A phenylalanine lay on one of the target's β-strands, close to a valine and a tyrosine, with charged and polar side chains around them. This was the site addressed by a 113-residue nanobody. The target was a YcaO domain-containing protein from Fusobacterium, or possibly just one domain of it.

The target sequence: MEEQSILNYCIKNFLKNYNTQPRFKASVDSKYIEVELFFSQGDLNPISVGFCSNYNSLNEGYCTAAINAFKNLDSSLLP

The starting nanobody: QVQLQESGGGLVQPGGSLRLSCAASGTISGLDHAGWYRQAPGKERELVASITPDGEKYYAESVEGRFTISRDNVKNTLYLQMNSLKPEDTAMYYCRDYKTFSWGQGTQVTVSS

In silico complex, binder last:
């Protein structure tokens, strides 16, 4: 899936630039998926957020929202 | 740090309207990436509406068509226009800035006959 490949790239680039694995928290509604991005597990505040609306599958929506969270943090993390 | 202050809540009858405001102060400029959330007693805080720097808007299904998020970047203020209010809209409403992820203290909206 194209979205999964883009997400995997962002995660690798984040690890390279920030020396930590990103952590995600998702909230799902019938109209949108919200993904909050954190530097580490246990942080109270995210460092970015991304949204996806009108998704065709839950996995597609999650990947898109997570990609958008990376884009909103630092667009250079995208391919 | 940024400080956020919500206002405009109150008691209204079903079918009524309210306009919520969220004013930002501190070192951050503008609320160009921000959202409104609400929390009813015994429930988790949930997203109501959000707006991106590009002007894209997202709404929860329960409020779509009735609520409108907007902003005034000159005044550093985020708005939520709430029309056709229902008892299930009763909640504490919070704004959240997505640059610092700060929350406001909230403004109460109560919809009852």
């Amino acid at each position: 899936m194209e979205e999964q490949s883009i997400l995997n790239y962002c995660i690798k680039n984040f690890l390279k630039n920030y020396n930590t694995q990103p952590r995600f928290k998702a909230s799902v509604d019938s109209k949108y998926i919200e993904v909050e991005l954190f530097f580490s597990q246990g942080d109270l505040n995210p460092i970015s957020v991304g949204f996806c609306s009108n998704y065709n599958s839950l996995n597609e929506g999650y990947c898109t929202a997570a990609i958008n969270a990376f884009k909103n943090l630092d667009s250079s993390l995208l391919p | 740090q940024v400080q956020l202050q919500e206002s405009g809540g109150g008691l209204v009858q079903p079918g009524g309207s309210l306009r919520l405001s969220c004013a930002a102060s501190g070192t951050i400029s503008g609320l160009d990436h921000a959202g409104w959330y609400r929390q009813a007693p015994g429930k988790e805080r949930e997203l109501v509406a959000s707006i991106t720097p590009d002007g894209e808007k997202y709404y929860a299904e329960s409020v779509e068509g009735r609520f409108t998020i907007s902003r005034d970047n000159v005044k550093n203020t985020l708005y939520l226009q709430m029309n056709s209010l229902k008892p299930e809209d009763t909640a504490m409403y919070y704004c959240r800035d997505y640059k610092t992820f700060s929350w406001g203290q909230g403004t109460q909206v109560t919809v009852s006959s």

Residues are numbered sequentially along each chain, not by an antibody scheme. Every structure here was predicted, and every effect on binding was judged from the modelled interface, with nothing measured.

That phenylalanine was the target's F51, and the binder's L47, S50, Y58 and Y98 all met it. The binder's R96 and Y37 reached the target's E36 and E34, while its E61 and E64 engaged the target loop around K31. Each candidate carried replacements in the binder and was compared with the reference, the best design up to that point.

## Candidate 1

The predicted effect of Y59L+R96G was negative. The binder's R96, in CDR3, had formed a salt bridge with the target's E36 and rested against P46, whereas Y59, in CDR2, had only grazed the target's K31 and Y32. The candidate could not be placed reliably on the target. Glycine cannot supply a salt bridge, which made R96G the likelier culprit, though neither replacement was tested alone.

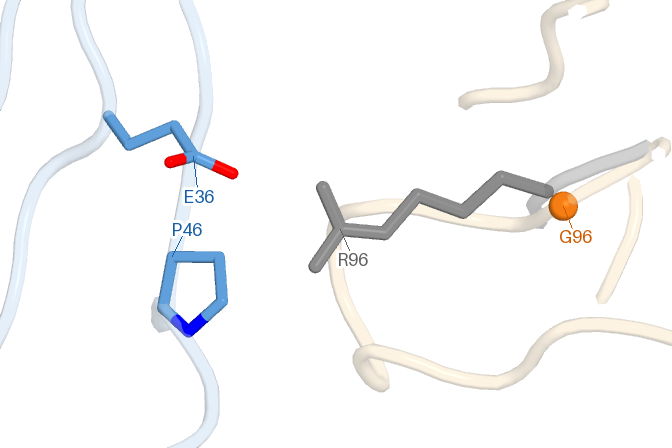
R96G overlaid on the earlier pose near the target's E36 and P46, with the old side chain in gray, the new in orange and target residues in blue. Dashes in these pictures mark polar contacts in a single prediction; the text goes by what most predictions agree on, which may be fewer bonds.

## Candidate 2

With R96F+F101I, the modelled interface deteriorated. F101, also in CDR3, had lain along the target from P46 to V49. No dependable pose emerged, but the chemistry suggested two costs: an uncharged ring opposite the target's E36, and a smaller, branched side chain where a flat one had been.

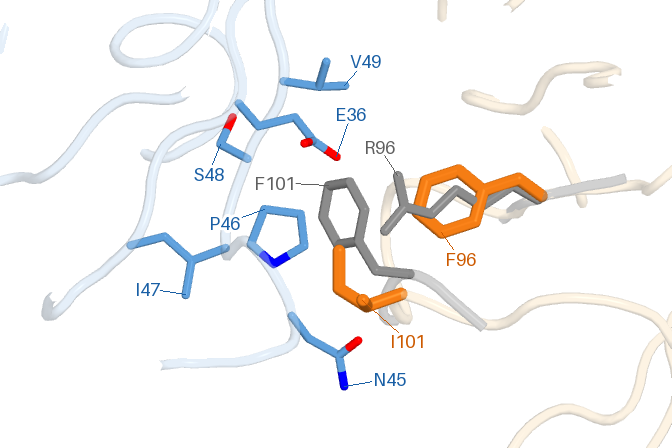
R96F+F101I overlaid on the earlier pose, with the target's E36 and N45 to V49.

## Candidate 3

Y98L+F101V was predicted to be deleterious. The binder's Y98 had covered the target's V49 and F51, and F101 had shared V49. Both rings became smaller aliphatic groups, which may have left too little CDR3 surface against the strand, although the pose was too uncertain to tell.

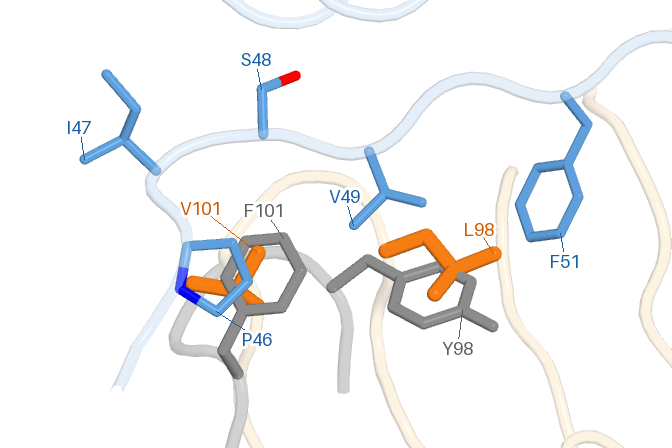
Y98L+F101V beside the target's P46 to V49 and F51.

## Candidate 4

S50T, on its own, had a negative predicted effect. This CDR2 serine had sat against the target's F51. Threonine keeps the hydroxyl and adds only a methyl group, yet the complex no longer modelled convincingly. Space beside the target's ring may have been tight.

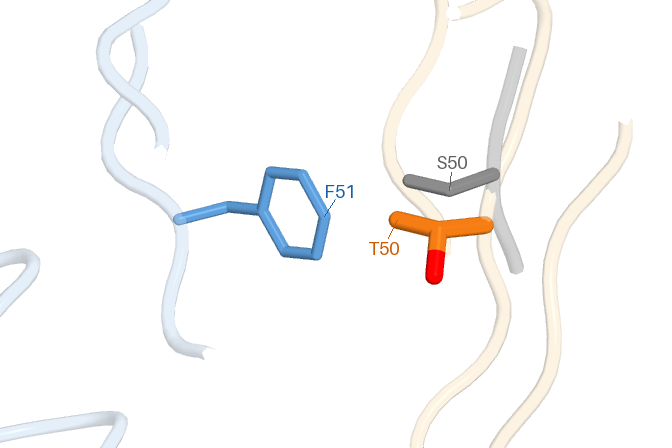
S50T next to the target's F51.

## Candidate 5

The modelled interface also deteriorated under Y98W. Tryptophan might have offered more surface to the target's V49 and F51 than tyrosine did, but no credible pose was found. Perhaps the double ring was too bulky here.

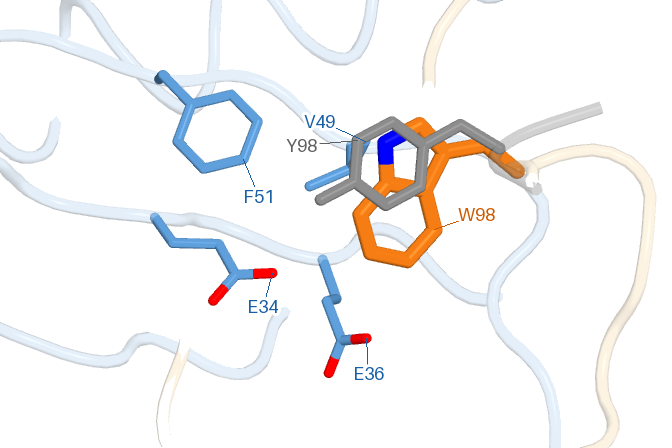
Y98W overlaid on the earlier pose, with the target's E34, E36, V49 and F51.

## Candidate 6

S50I+F101Y was predicted to be deleterious. It put a larger branched group beside the target's F51 and added a hydroxyl to the ring lying along P46 to V49. The placement was unreliable. Crowding at binder position 50 would fit the threonine result, but the tyrosine could have contributed too.

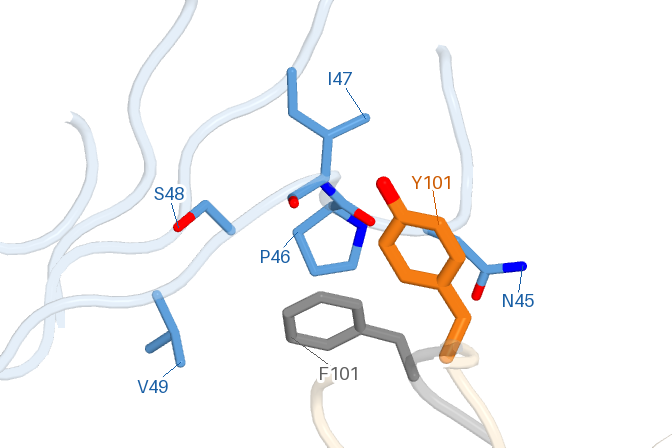
F101Y overlaid on the earlier pose, along the target's N45 to V49.

## Candidate 7

With H33F, the modelled interface improved greatly. The CDR1 histidine had touched only the target's N72, in a helix. Phenylalanine kept that contact and also reached V49 on the strand. A slightly larger, nonpolar ring probably suited the valine better than a polar imidazole could. This candidate became the reference.

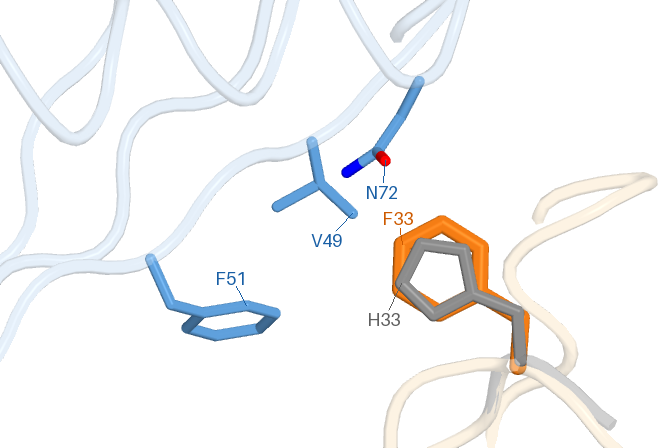
H33F among the target's V49, F51 and N72.

## Candidate 8

On that background, the predicted effect of S50I+F101V was negative. The binder's I50 still met the target's F51, but V101 gave up the stretch from P46 to V49 and touched only N45.

The whole pose shifted. The binder's F33 gained the target's S48, and its T52 and P53 gained N72. In exchange, the binder's Y37 lost its hydrogen bond to E34, L47 left Y32, and Y58 left C52. The new contacts apparently did not make up for the old ones.

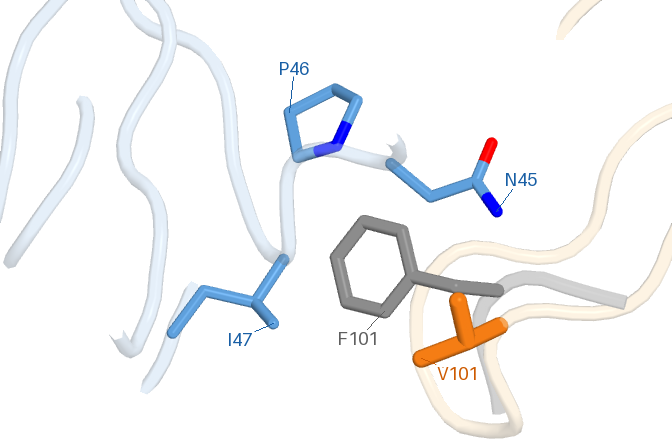
F101V near the target's N45, P46 and I47, with the old binder overlaid on the new pose.

## Candidate 9

Y58R+Y98V was predicted to be strongly deleterious. The binder's Y58, in CDR2, had covered the target's F51, C52 and S53, and Y98 had also met F51. No trustworthy pose remained. A charge beside that nonpolar ring may have been unwelcome, or the branched valine may have fitted poorly, and the pair could not separate these possibilities.

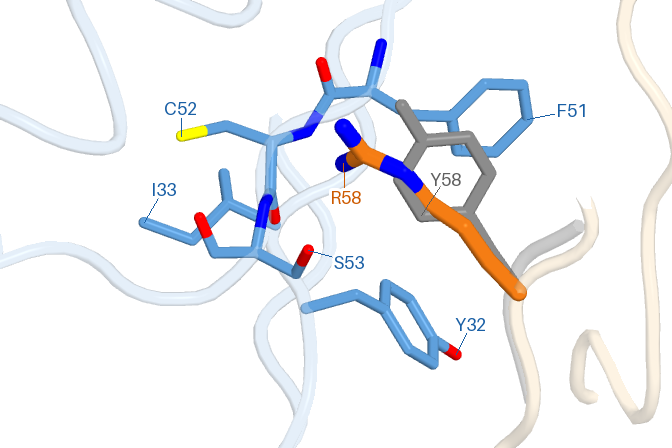
Y58R overlaid on the earlier pose, with the target's Y32, I33 and F51 to S53.

## Candidate 10

The modelled interface deteriorated sharply with S50Y+F101Y, and the binder found no settled position. A tyrosine in place of the small serine beside the target's F51 plausibly overfilled that space. The added hydroxyl at binder position 101 again could not be judged separately.

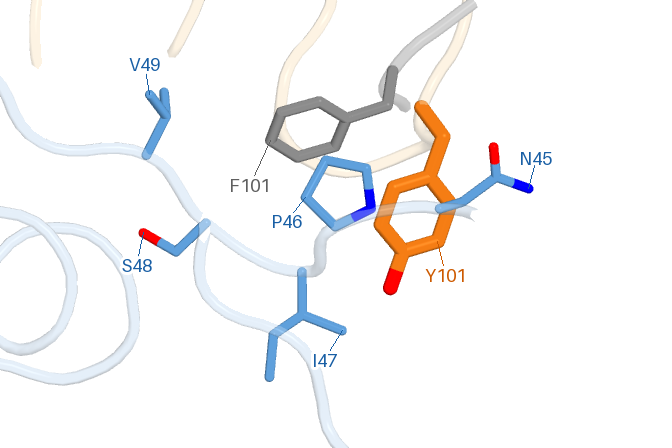
F101Y beside the target's N45 to V49.

## Candidate 11

For F33W+F101Y, the predicted effect was strongly negative. Both binder phenylalanines had touched the target's V49, and both became larger and more polar. They may have outgrown their places, though the complex was too poorly defined to show it.

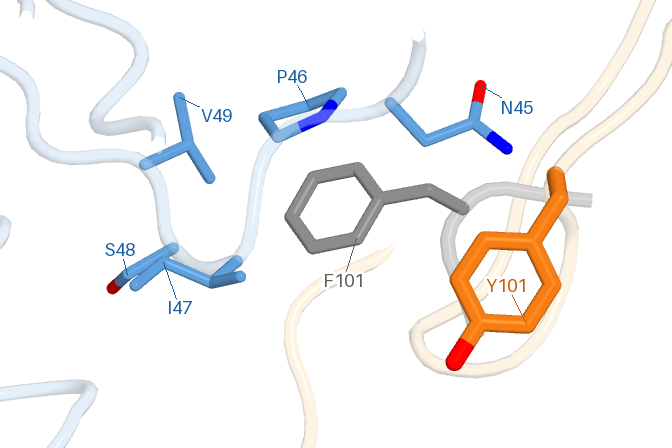
F101Y overlaid on the earlier pose, facing the target's N45 to V49.

## Candidate 12

Y58F+F101L made the modelled interface deteriorate markedly, leaving no reliable pose. The ring over the target's F51 to S53 lost only its hydroxyl, while the ring along P46 to V49 was removed altogether. The latter seemed the more disruptive change, but that was an inference from chemistry.

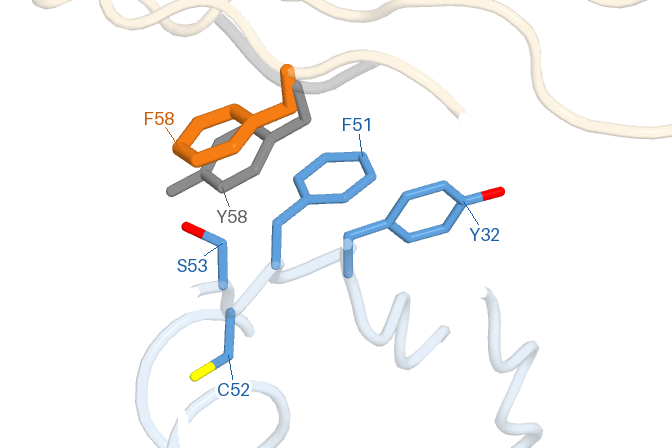
Y58F overlaid on the earlier pose, with the target's Y32 and F51 to S53.

## Candidate 13

F33D+Y59F was predicted to be highly deleterious. The binder's Y59 had merely brushed the target's D29, K31 and Y32, whereas F33 had lain against V49 and N72. The new arrangement was uncertain, but a carboxylate is costly to bury beside a valine, so suspicion fell mainly on F33D.

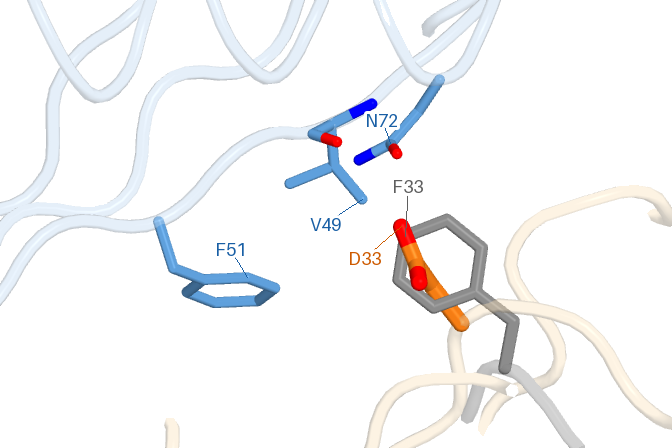
F33D overlaid on the earlier pose, near the target's V49, F51 and N72.

## Candidate 14

F33N alone had a strongly negative predicted effect. Asparagine could in principle hydrogen-bond with the target's N72, but it offers little nonpolar surface to V49, and no convincing complex formed in the model. Even without a charge, a small polar residue was a poor substitute for this ring.

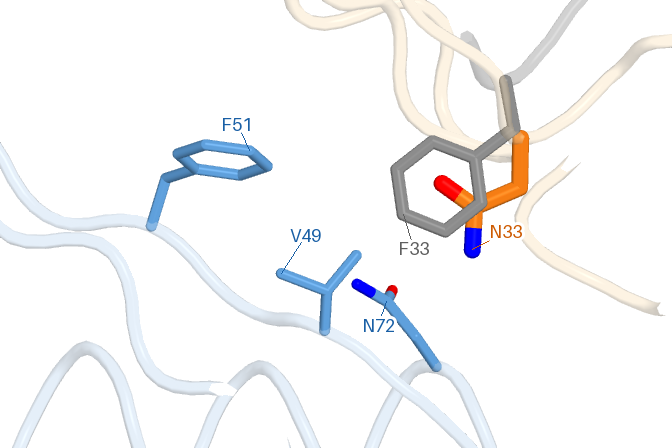
F33N with the target's V49, F51 and N72.

## Candidate 15

P53D+Y59W was predicted to be beneficial. Binder position 53, in CDR2, made no consistent target contact before or after, and W59 only skimmed the target's D29, K31 and Y32, as tyrosine had. Next door, the binder's Y58 gained a contact with Y32. A small adjustment of CDR2 was possible, but the contacts did not really explain the gain. Both replacements entered the reference.

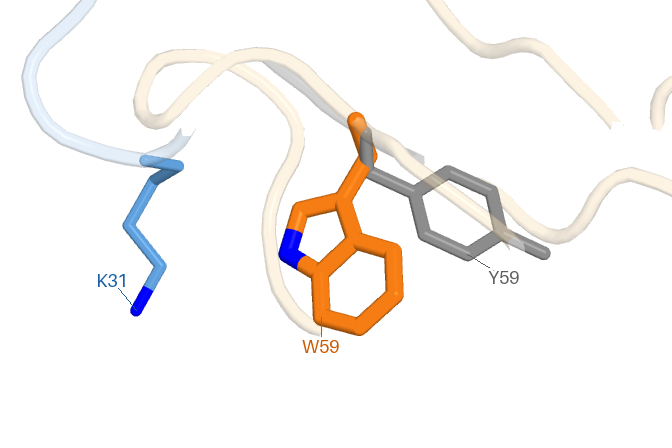
Y59W near the target's K31.

## Candidate 16

With F33I, the modelled interface deteriorated severely. In the reference, the binder's F33 now touched the target's F51 as well as V49 and N72. Isoleucine is also hydrophobic, yet it gave no dependable pose. The position seemed to need the reach and flat shape of a phenyl ring.

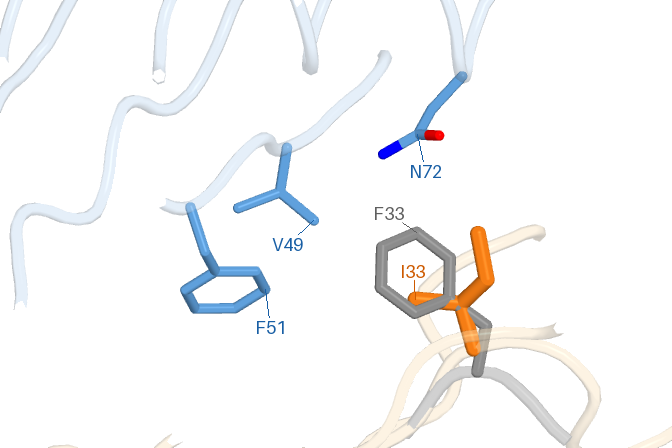
F33I facing the target's V49, F51 and N72.

## Candidate 17

The predicted effect of Y58G+F101L was strongly negative. Glycine removed the side chain that had spanned the target's Y32 and F51 to S53, and leucine displaced the ring along P46 to V49. Either loss might have explained why the binder could no longer be placed with confidence.

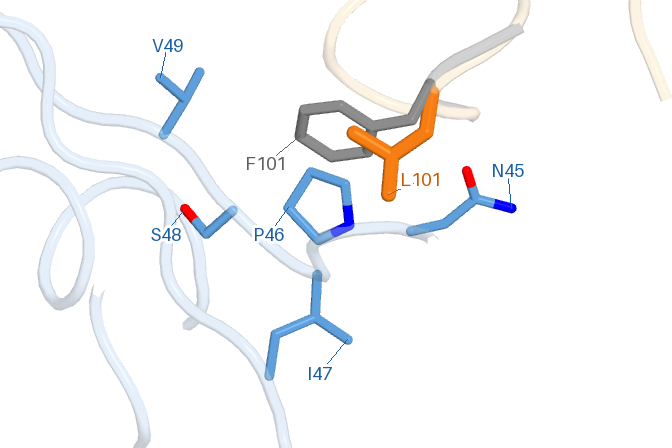
F101L overlaid on the earlier pose, along the target's N45 to V49.

## Candidate 18

S50V was predicted to be strongly deleterious. Valine still touched the target's F51, but the binder's Y37 lost its hydrogen bond to the target's E34, as it had with S50I+F101V. Here a single replacement was responsible. Extra bulk at position 50 may have nudged the binder enough to break a polar contact elsewhere.

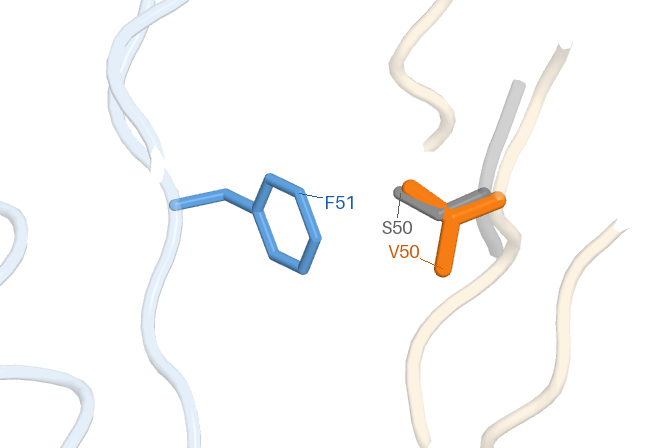
S50V against the target's F51.

## Candidate 19

With Y58L+Y98N, the modelled interface improved. The binder's L58 kept the target's Y32, F51 and S53 but let go of C52, and N98 kept V49 but left F51. Elsewhere, the binder's L47 gained a backbone hydrogen bond to Y32, T52 met F51 while S50 left it, and D53 reached N72.

Trimming both tyrosines may have let the binder settle differently against the strands. Neither replacement could take the credit alone, and both were kept.

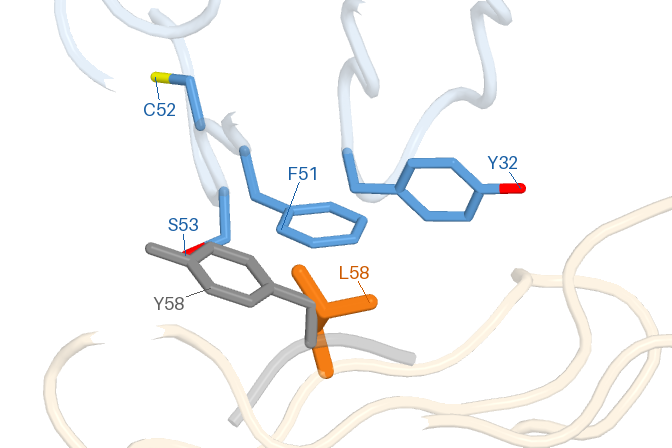
Y58L with the target's Y32 and F51 to S53.

That candidate was the best overall. It carried H33F+P53D+Y58L+Y59W+Y98N, and its confidently modelled interface was predicted to be far better than that of the starting design.

The final sequence: QVQLQESGGGLVQPGGSLRLSCAASGTISGLDFAGWYRQAPGKERELVASITDDGEKLWAESVEGRFTISRDNVKNTLYLQMNSLKPEDTAMYYCRDNKTFSWGQGTQVTVSS

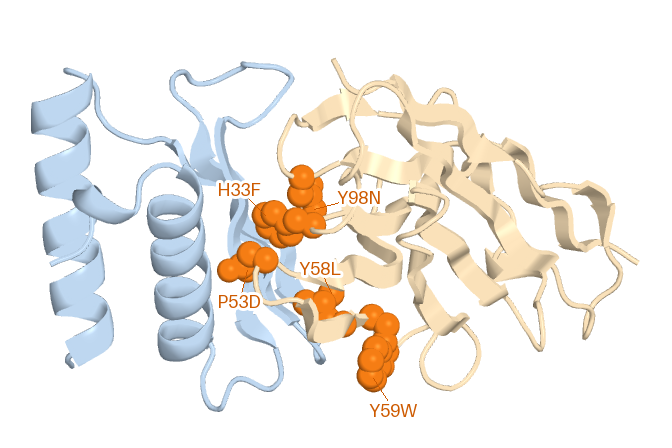
The final complex, with the target in pale blue, the binder in pale orange and the side chains that differ from the start as orange spheres.

So what did this target want? The predictions favored nonpolar cover for its V49, F51 and Y32, supplied by the binder's F33, L47 and L58, with help from T52. Phenylalanine at binder position 33 was the one gain traced to a single replacement. F101 lay along the target's N45 to V49, and every candidate that changed it fared worse, though it was never changed alone.

Around that center, the predictions favored complementary polar groups. In the final model, the binder's R96 formed salt bridges with the target's E34 and E36, D53 with K71, and E64 with K31. The binder's Y37 hydrogen-bonded to E34, and its E61 to D29 and S30.

They argued against anything larger than serine at binder position 50, against polar or branched substitutes for F33, against tryptophan at 98 and, less directly, against losing the charge at 96. Around the target's F51, fit appeared to matter more than size, since the smaller L58 and N98 together were predicted to serve better than the tyrosines they replaced.